Biochemist: The target is formate dehydrogenase subunit delta from Actinomycetota, possibly just one domain of it.

Target sequence: MSDPATLVRMVNQIAANVAHHPHDQAVAEITKHLRATWPLSMRVDLVAYVDGGGLDLTPLAADAAEQLRVGDAKP

Starting nanobody, numbered sequentially along the chain: QVQLVESGGGLVQPGGSLRLSCAASGFTSSDYNMGWYRQAPGKQRELVARFFVLGGTQYADSVKGRFTISGDNAKNTVYLQMNSLKPEDTAVYYCNALAPDPDDDDGIVDYWGQGTQVTVSS

Structure prediction before any mutation:
């Protein structure tokens, strides 16, 4: 079920739900949601997919995926 | 302390084959993703193949159909079978792992092996 294409589709849908918010706010909202609801294995695979190009991600979703590298404790 | 140890590199003639192995140790979680990158002299490091935790693989277009990544996260090992090798495949091949940051449960970091040289020459 959780192949990379499925993960991309899910995060693009999450991003679409907040796309009307300012960009930095939307990135933070997506990232918070992913950390709260996705197991670590899904988050690791999403980051790996972005490292491999991530061409199917919207810009907002891609920015949120990159933010997963940075822990919440770091500004 | 995470360690990635590559093996299987060497000198081979065009059309030949090699199998690279990468053994990982020191992970405290099975939530990590492994793959292979390569870097030829004077070029940027590039993704060759990636083996996803949740299933699936990704290949660079230049190696698709010739290289096969396989492995098992339970064995902490990933393999790269390289067939129909060409001089253009000459590079240092690096094992990569993406894993949770040991200093921050929310973070994700890269780990890299030391690399293994593959030389394809007549």
């Amino acid at each position: 079920m959780s192949d990379p294409a499925t993960l991309v589709r899910m995060v693009n849908q999450i991003a679409a739900n907040v796309a009307h918010h300012p960009h930095d706010q939307a990135v933070a909202e997506i990232t918070k949601h992913l950390r709260a609801t996705w197991p670590l294995s899904m988050r690791v695979d999403l980051v790996a997919y972005v490292d491999g190009g991530g061409l199917d991600l919207t810009p907002l979703a891609a920015d949120a995926a990159e933010q997963l590298r940075v822990g919440d404790a770091k500004p | 302390q995470v360690q990635l140890v590559e093996s299987g590199g060497g000198l081979v003639q065009p059309g030949g084959s090699l199998r690279l192995s990468c053994a990982a140790s020191g992970f405290t979680s099975s939530d990590y993703n492994m793959g292979w990158y390569r870097q030829a002299p004077g070029k940027q490091r590039e993704l060759v193949a990636r083996f996803f935790v949740l299933g699936g693989t990704q290949y660079a277009d230049s190696v698709k159909g010739r290289f096969t990544i396989s492995g098992d996260n339970a064995k902490n090992t990933v393999y790269l079978q390289m067939n129909s090798l060409k001089p253009e495949d000459t590079a240092v091949y690096y094992c990569n792992a993406l894993a949770p940051d040991p200093d921050d449960d929310d973070g994700i970091v890269d780990y890299w092996g030391q690399g293994t040289q593959v030389t394809v020459s007549s």

Structural biologist: All structures and outcomes here are computed rather than measured, with each mutation judged by how a structure prediction model scores the interface.

Biochemist: The first step changes the binder's valine 109 to serine, in CDR3. What happens?

Structural biologist: Predicted binding is greatly reduced. Val109 has no consistent contact with the target, yet with serine the nanobody cannot be placed reliably. Direct contacts don't explain this; perhaps valine helps shape the loop. The starting design remains the template, the best so far and the basis for the next mutation.

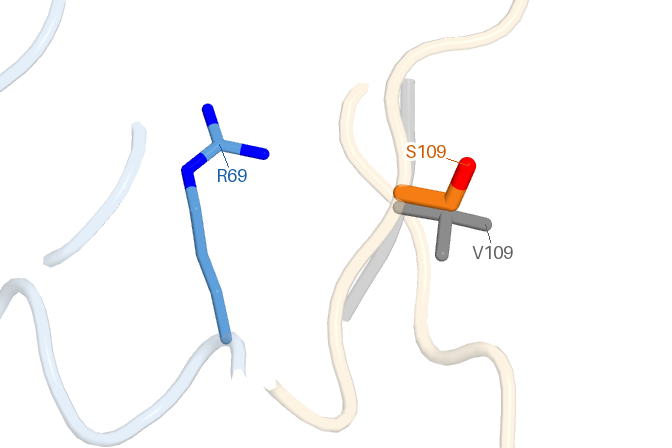
Valine 109 to serine near target Arg69, overlaid on the template's pose, with the old side chain gray, the new one orange and target residues blue. Throughout, dashed lines are the polar contacts of just the one model drawn; the text goes by what most predictions agree on, which may be fewer bonds.

Biochemist: What about phenylalanine 52 to lysine, in CDR2?

Structural biologist: That is a much poorer predicted binder. The phenylalanine ring rests against the target's Pro4, Asp45, Ala48 and Tyr49, while the lysine variant has no dependable binding arrangement. A flexible, charged chain probably cannot replace a ring on this largely nonpolar patch, even with an aspartate nearby.

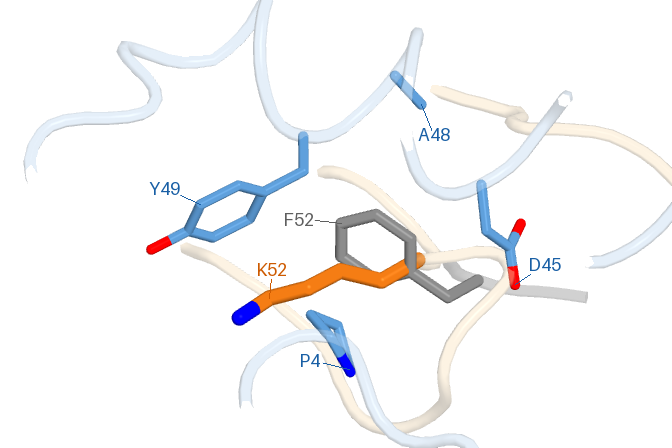
Phenylalanine 52 to lysine, overlaid on the template's pose, with target Pro4, Asp45, Ala48 and Tyr49.

Biochemist: And aspartate 31 to arginine, in CDR1?

Structural biologist: Predicted binding is essentially unchanged. Asp31 lies against the target's Leu40 and Ser41, and arginine keeps only the Leu40 contact. Neither forms a salt bridge, which may be why reversing the charge matters so little. The template keeps aspartate.

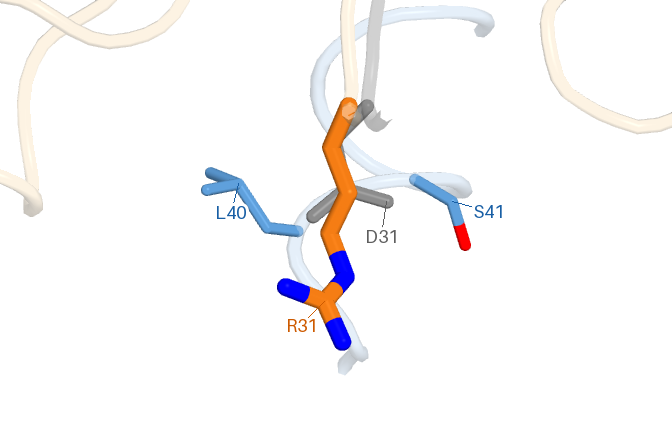
Aspartate 31 to arginine, with target Leu40 and Ser41.

Biochemist: How does phenylalanine 52 to aspartate fare?

Structural biologist: It is far inferior by the score, and the complex becomes uncertain. Aspartate is too short to cover the patch the ring occupies, and it would bring a negative charge toward the target's Asp45. With either charge unfavorable, losing the ring looks like the shared problem.

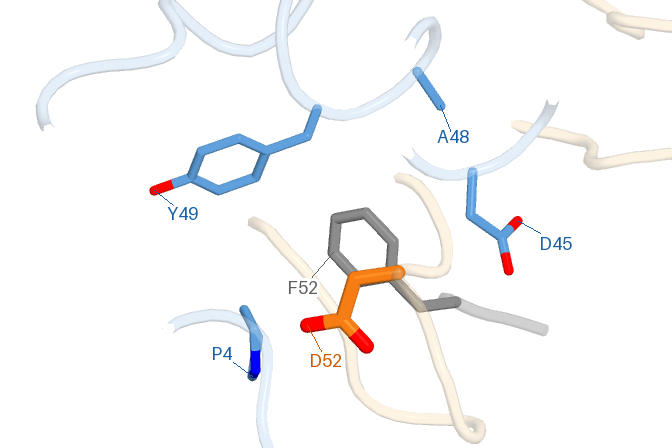
Phenylalanine 52 to aspartate, with target Pro4, Asp45, Ala48 and Tyr49.

Biochemist: In CDR3, what does isoleucine 108 to valine do?

Structural biologist: The predicted effect is strongly negative. Ile108 nestles against the target's Arg43, Val44 and Leu68, and with valine no convincing complex emerges. Valine is only one carbon smaller, so the full reach of isoleucine may be needed to fill this spot between the target's helices.

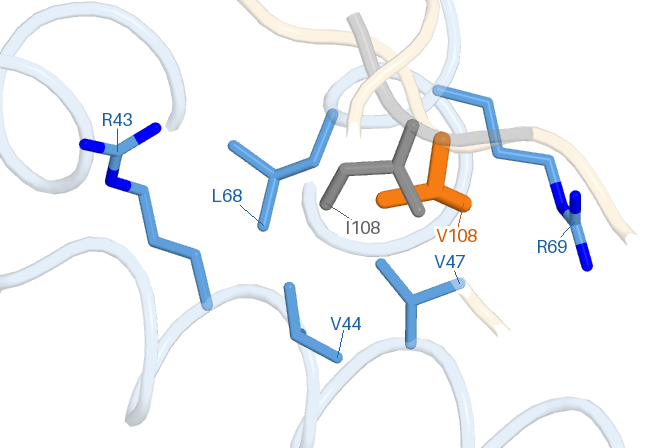
Isoleucine 108 to valine, overlaid on the template's pose, with target Arg43, Val44, Val47, Leu68 and Arg69.

Biochemist: And leucine 98 to tyrosine, in the same loop?

Structural biologist: That is expected to be a much weaker binder. Leu98 meets Val47 and Ala48, a small hydrophobic surface on a target helix. The tyrosine variant has no trustworthy placement, plausibly because a rigid ring with a polar tip is too bulky there.

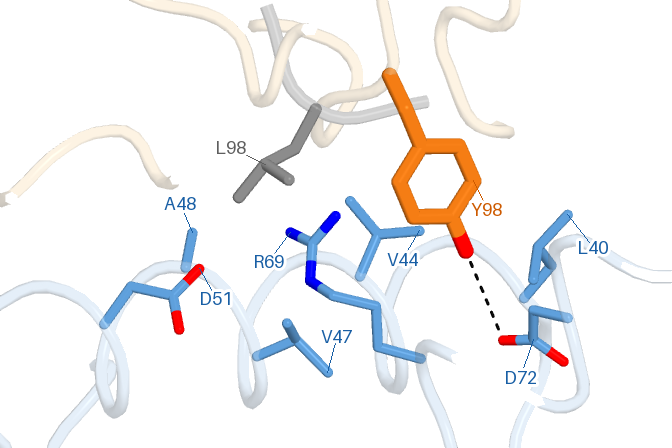
Leucine 98 to tyrosine, with target residues including Val44, Val47, Ala48 and Asp51.

Biochemist: What comes of arginine 50 to methionine, in CDR2?

Structural biologist: Predicted binding is sharply reduced. Arg50 leans on the target's Ala48, a contact that methionine might seem able to supply, but the variant's position on the target is left in doubt. That suggests arginine's charged, hydrogen-bonding end matters too.

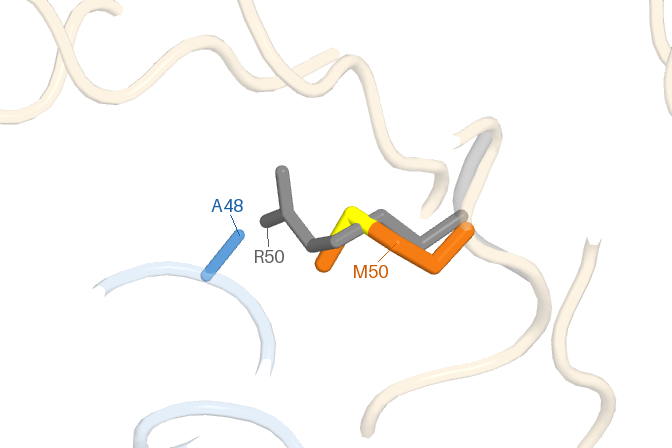
Arginine 50 to methionine, overlaid on the template's pose, with target Ala48.

Biochemist: And arginine 50 to asparagine?

Structural biologist: It is also a far poorer predicted binder, with no reliable complex. Asparagine is polar but short and neutral, so it may not reach the target's Ala48. Taken with methionine, this suggests the position needs both length and positive charge, which would suit a target helix carrying Asp45 and Asp51.

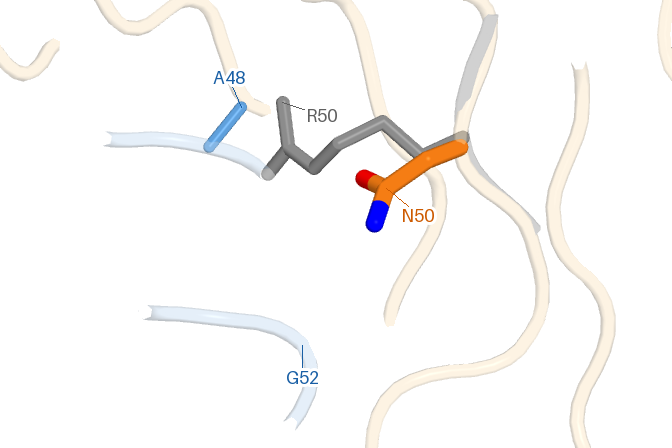
Arginine 50 to asparagine, overlaid on the template's pose, with target Ala48 and Gly52.

Biochemist: The next step is asparagine 33 to aspartate, in CDR1.

Structural biologist: The predicted effect is large and negative. Asn33 touches the target's Val44 and hydrogen-bonds to its Asp45. Aspartate has almost the same shape but cannot donate that bond, and it would set like charges side by side. That repulsion may be why the model finds no settled arrangement.

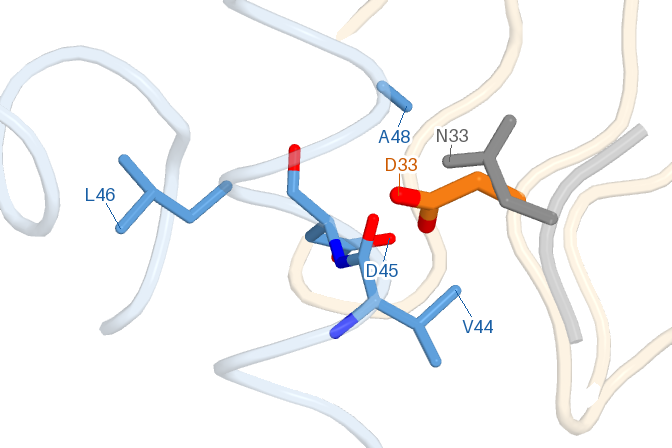
Asparagine 33 to aspartate, with target Val44, Asp45, Leu46 and Ala48, overlaid on the template's pose.

Biochemist: What does phenylalanine 52 to serine give?

Structural biologist: It is expected to be a weaker binder. Serine just grazes the target's Asp45 and gives up Pro4, Ala48 and Tyr49. Elsewhere, the binder's Leu54 shifts from target Ser41 toward Asp45, its Leu47 reaches target Gly52, and its Asp106 gains a backbone hydrogen bond with target Arg43. A small neutral residue seems less disruptive than a charged one, but these adjustments do not make up for the ring.

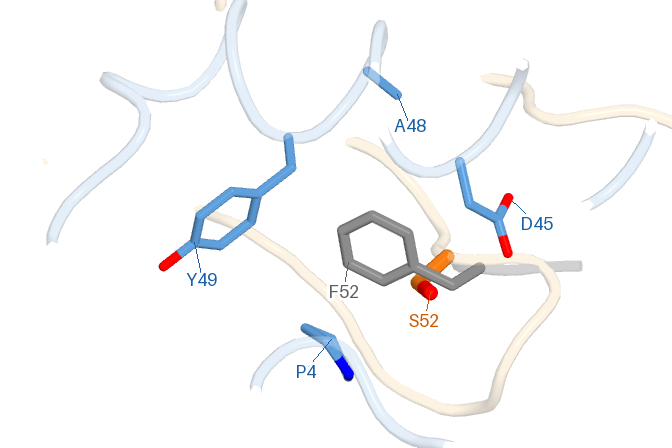
Phenylalanine 52 to serine, with target Pro4, Asp45, Ala48 and Tyr49.

Biochemist: And aspartate 31 to asparagine?

Structural biologist: Predicted binding is improved, and this variant becomes the template. Asn31 touches the target's Leu40 and Ser41 just as aspartate does, so the contacts don't account for the gain. A neutral amide of the same size may sit more comfortably beside a leucine than either charged residue does.

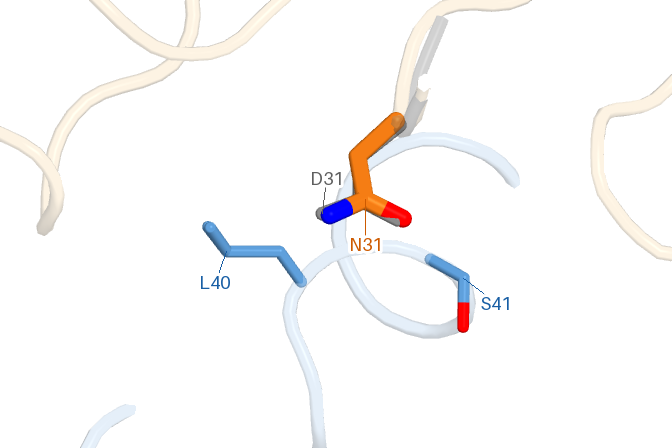
Aspartate 31 to asparagine, with target Leu40 and Ser41.

Biochemist: On that template, what about valine 109 to alanine?

Structural biologist: It is much inferior by the score. Val109 only brushes the target's Val70 here, yet alanine leaves the complex poorly defined. Alanine and serine both lack valine's branched side chain, which may hold CDR3 in shape and position the neighboring Ile108.

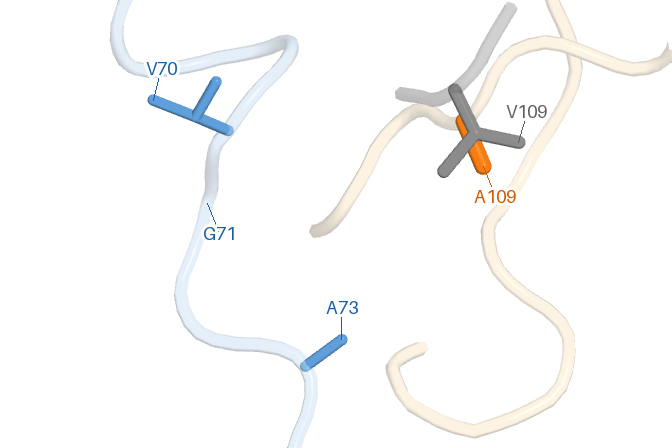
Valine 109 to alanine, with target Val70, Gly71 and Ala73.

Biochemist: How does alanine 99 to leucine, also in CDR3, turn out?

Structural biologist: It is a poorer predicted binder. Ala99 lightly touches the target's Val44, whereas leucine makes no lasting contact. The binder's Asn31 loses target Leu40 and Ser41, and its Asn33 trades a hydrogen bond to the Val44 backbone for simple packing. Its Ile108 gains target Leu40, but its Asp110 nears the like-charged target Asp72. The added bulk seems to displace the loops.

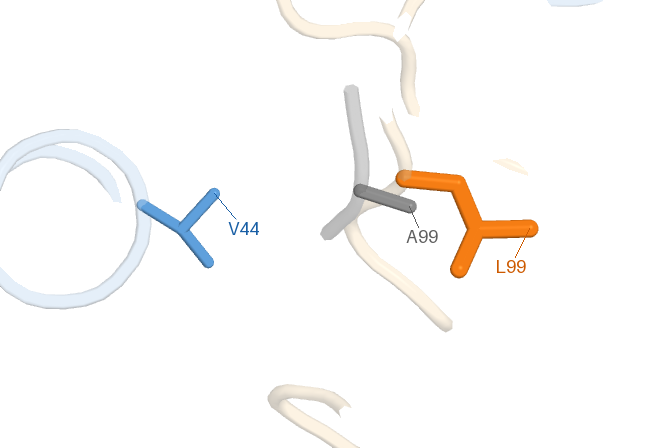
Alanine 99 to leucine, with target Val44.

Biochemist: And alanine 99 to glycine?

Structural biologist: Predicted binding is reduced here too. Glycine still skims the target's Val44, but the binder's Asn31 contacts and Asn33's bond to the Val44 backbone disappear again, despite some new packing elsewhere. Since larger and smaller residues cause similar losses, alanine may be the right-sized spacer for keeping CDR1 seated.

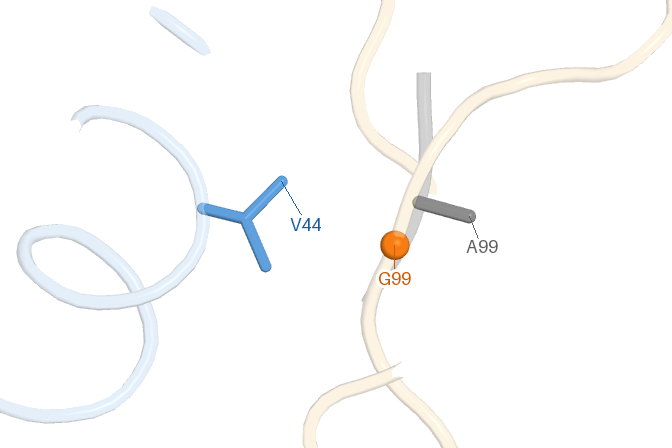
Alanine 99 to glycine, with target Val44.

Biochemist: What happens with asparagine 33 to alanine?

Structural biologist: This is expected to be a stronger binder, and it becomes the template, retaining Asn31. Asparagine's hydrogen bonds to the target's Asp45 and Val44 backbone give way to faint contacts with Val44, Asp45 and Ala48. Meanwhile the binder's Arg50 gains a salt bridge with target Asp51, its Val53 meets target Val44, and its Val109 meets target Gly71. A small, uncharged residue may let the surrounding loops settle better, outweighing the lost bonds.

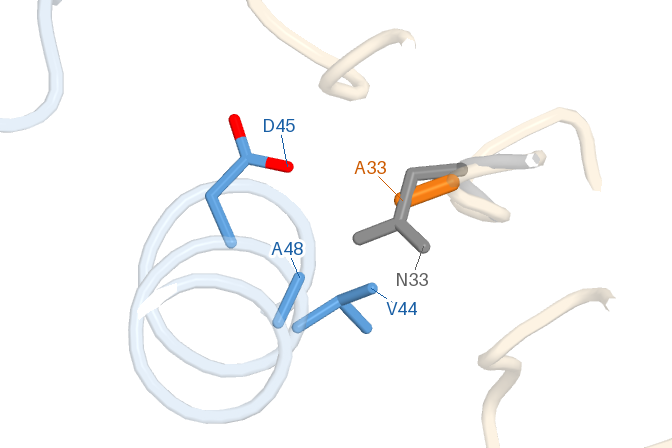
Asparagine 33 to alanine, with target Val44, Asp45 and Ala48.

Biochemist: From there, what about aspartate 110 to serine, in CDR3?

Structural biologist: The predicted effect is about neutral, so the template stays. Asp110 forms a salt bridge with the target's Arg69 but also lies near its Asp51 and Asp72. Serine removes both attraction and repulsion, which may cancel out. It rests against Asp72 and preserves the main-chain hydrogen bonds with target Gly71 and Ala73.

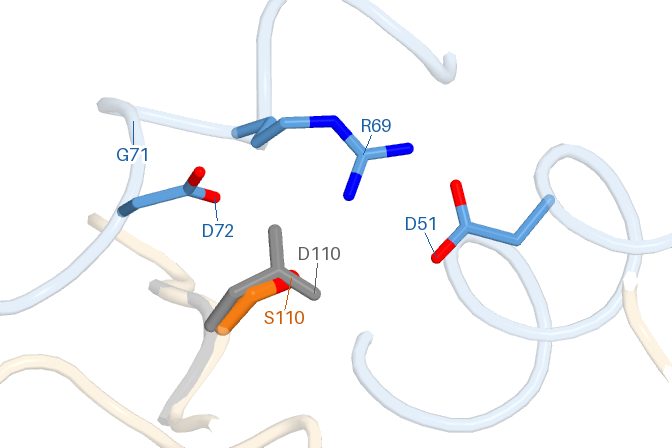
Aspartate 110 to serine, with target Asp51, Arg69, Gly71 and Asp72.

Biochemist: And glycine 107 to glutamate, in the same loop?

Structural biologist: Predicted binding is about the same, and glycine is retained. Glycine has only glancing contact with the target's Leu68 and Val70, while glutamate lies against Val70 and forms a salt bridge with target Arg35. The binder's Asp105 and Asp106 add interactions, but its Asp101 loses target Val70 and its Val109 loses target Gly71. The loop appears to exchange contacts without a net gain.

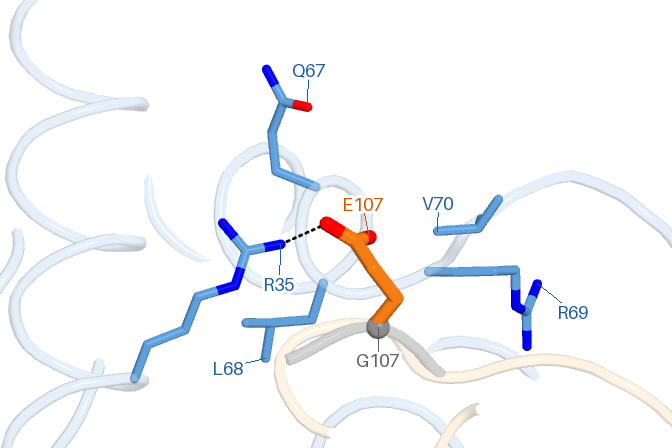
Glycine 107 to glutamate, with target Arg35, Gln67, Leu68, Arg69 and Val70.

Biochemist: What does asparagine 31 to leucine do?

Structural biologist: It is far inferior by the score. Asn31 sits against the target's Leu40 and Ser41, and although leucine might seem a natural partner for Leu40, the nanobody can no longer be positioned with confidence. Aspartate, arginine and asparagine are all tolerated, so this site may need a polar group.

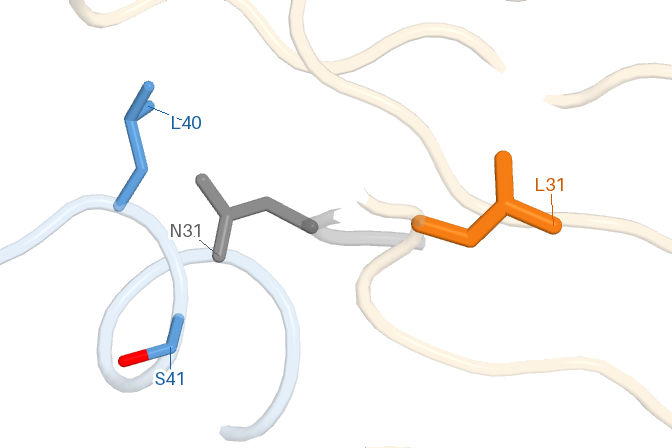
Asparagine 31 to leucine, overlaid on the template's pose, with target Leu40 and Ser41.

Biochemist: And phenylalanine 52 to isoleucine?

Structural biologist: The predicted effect is strongly negative. Isoleucine keeps the target's Asp45 but loses Pro4, Ala48 and Tyr49. The binder's Asn31 also loses target Ser41 and its Ile108 loses target Val47, while its Leu54 and Leu98 pick up target Asp45 and Val44, respectively. Hydrophobicity alone seems insufficient without the ring's breadth and reach.

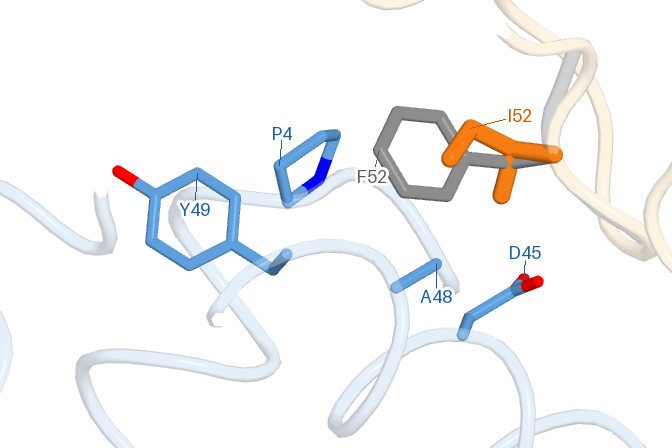
Phenylalanine 52 to isoleucine, with target Pro4, Asp45, Ala48 and Tyr49.

Biochemist: Which design comes out best overall?

Structural biologist: The one carrying aspartate 31 to asparagine and asparagine 33 to alanine. It is expected to be a much stronger binder than the starting nanobody, although its modelled interface is only moderately confident.

Final sequence: QVQLVESGGGLVQPGGSLRLSCAASGFTSSNYAMGWYRQAPGKQRELVARFFVLGGTQYADSVKGRFTISGDNAKNTVYLQMNSLKPEDTAVYYCNALAPDPDDDDGIVDYWGQGTQVTVSS

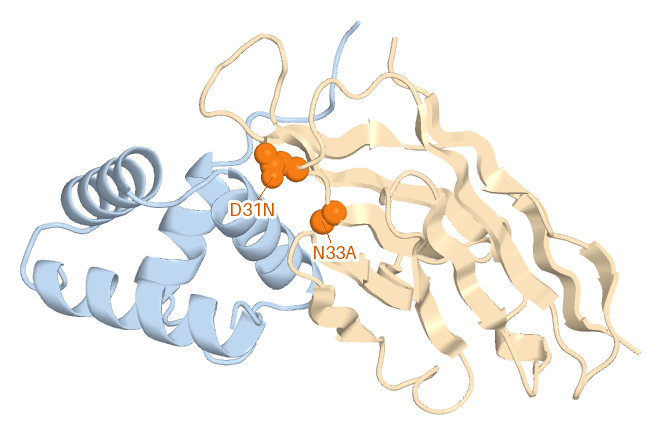
The final complex, with the target pale blue, the binder pale orange and the side chains that differ from the start as orange spheres.

Biochemist: So what does this target want from a binder?

Structural biologist: The predictions favor close-fitting coverage of its helical surface from Leu40 to Tyr49. On the binder, that means the aromatic Phe52 across target Pro4, Asp45, Ala48 and Tyr49, Leu98 against target Val47 and Ala48, and Ile108 among target Arg43, Val44, Val47 and Leu68. The long, positive Arg50 pairs with target Asp51. The binder's Val53 and Leu54 add packing and backbone hydrogen bonds to target Asp45, though neither is varied here.

Around that core, the predictions favor a neutral polar residue at binder position 31, alanine at 33 and 99, and the branched Val109. CDR3 also forms main-chain hydrogen bonds along the target's Leu68 to Ala73, where the side-chain changes at binder positions 107 and 110 make little difference.

They argue against replacing the ring at binder position 52, shortening Ile108 or Val109, enlarging Leu98, resizing Ala99, swapping Arg50 for a neutral residue, putting leucine at 31, or placing an acid next to the target's Asp45.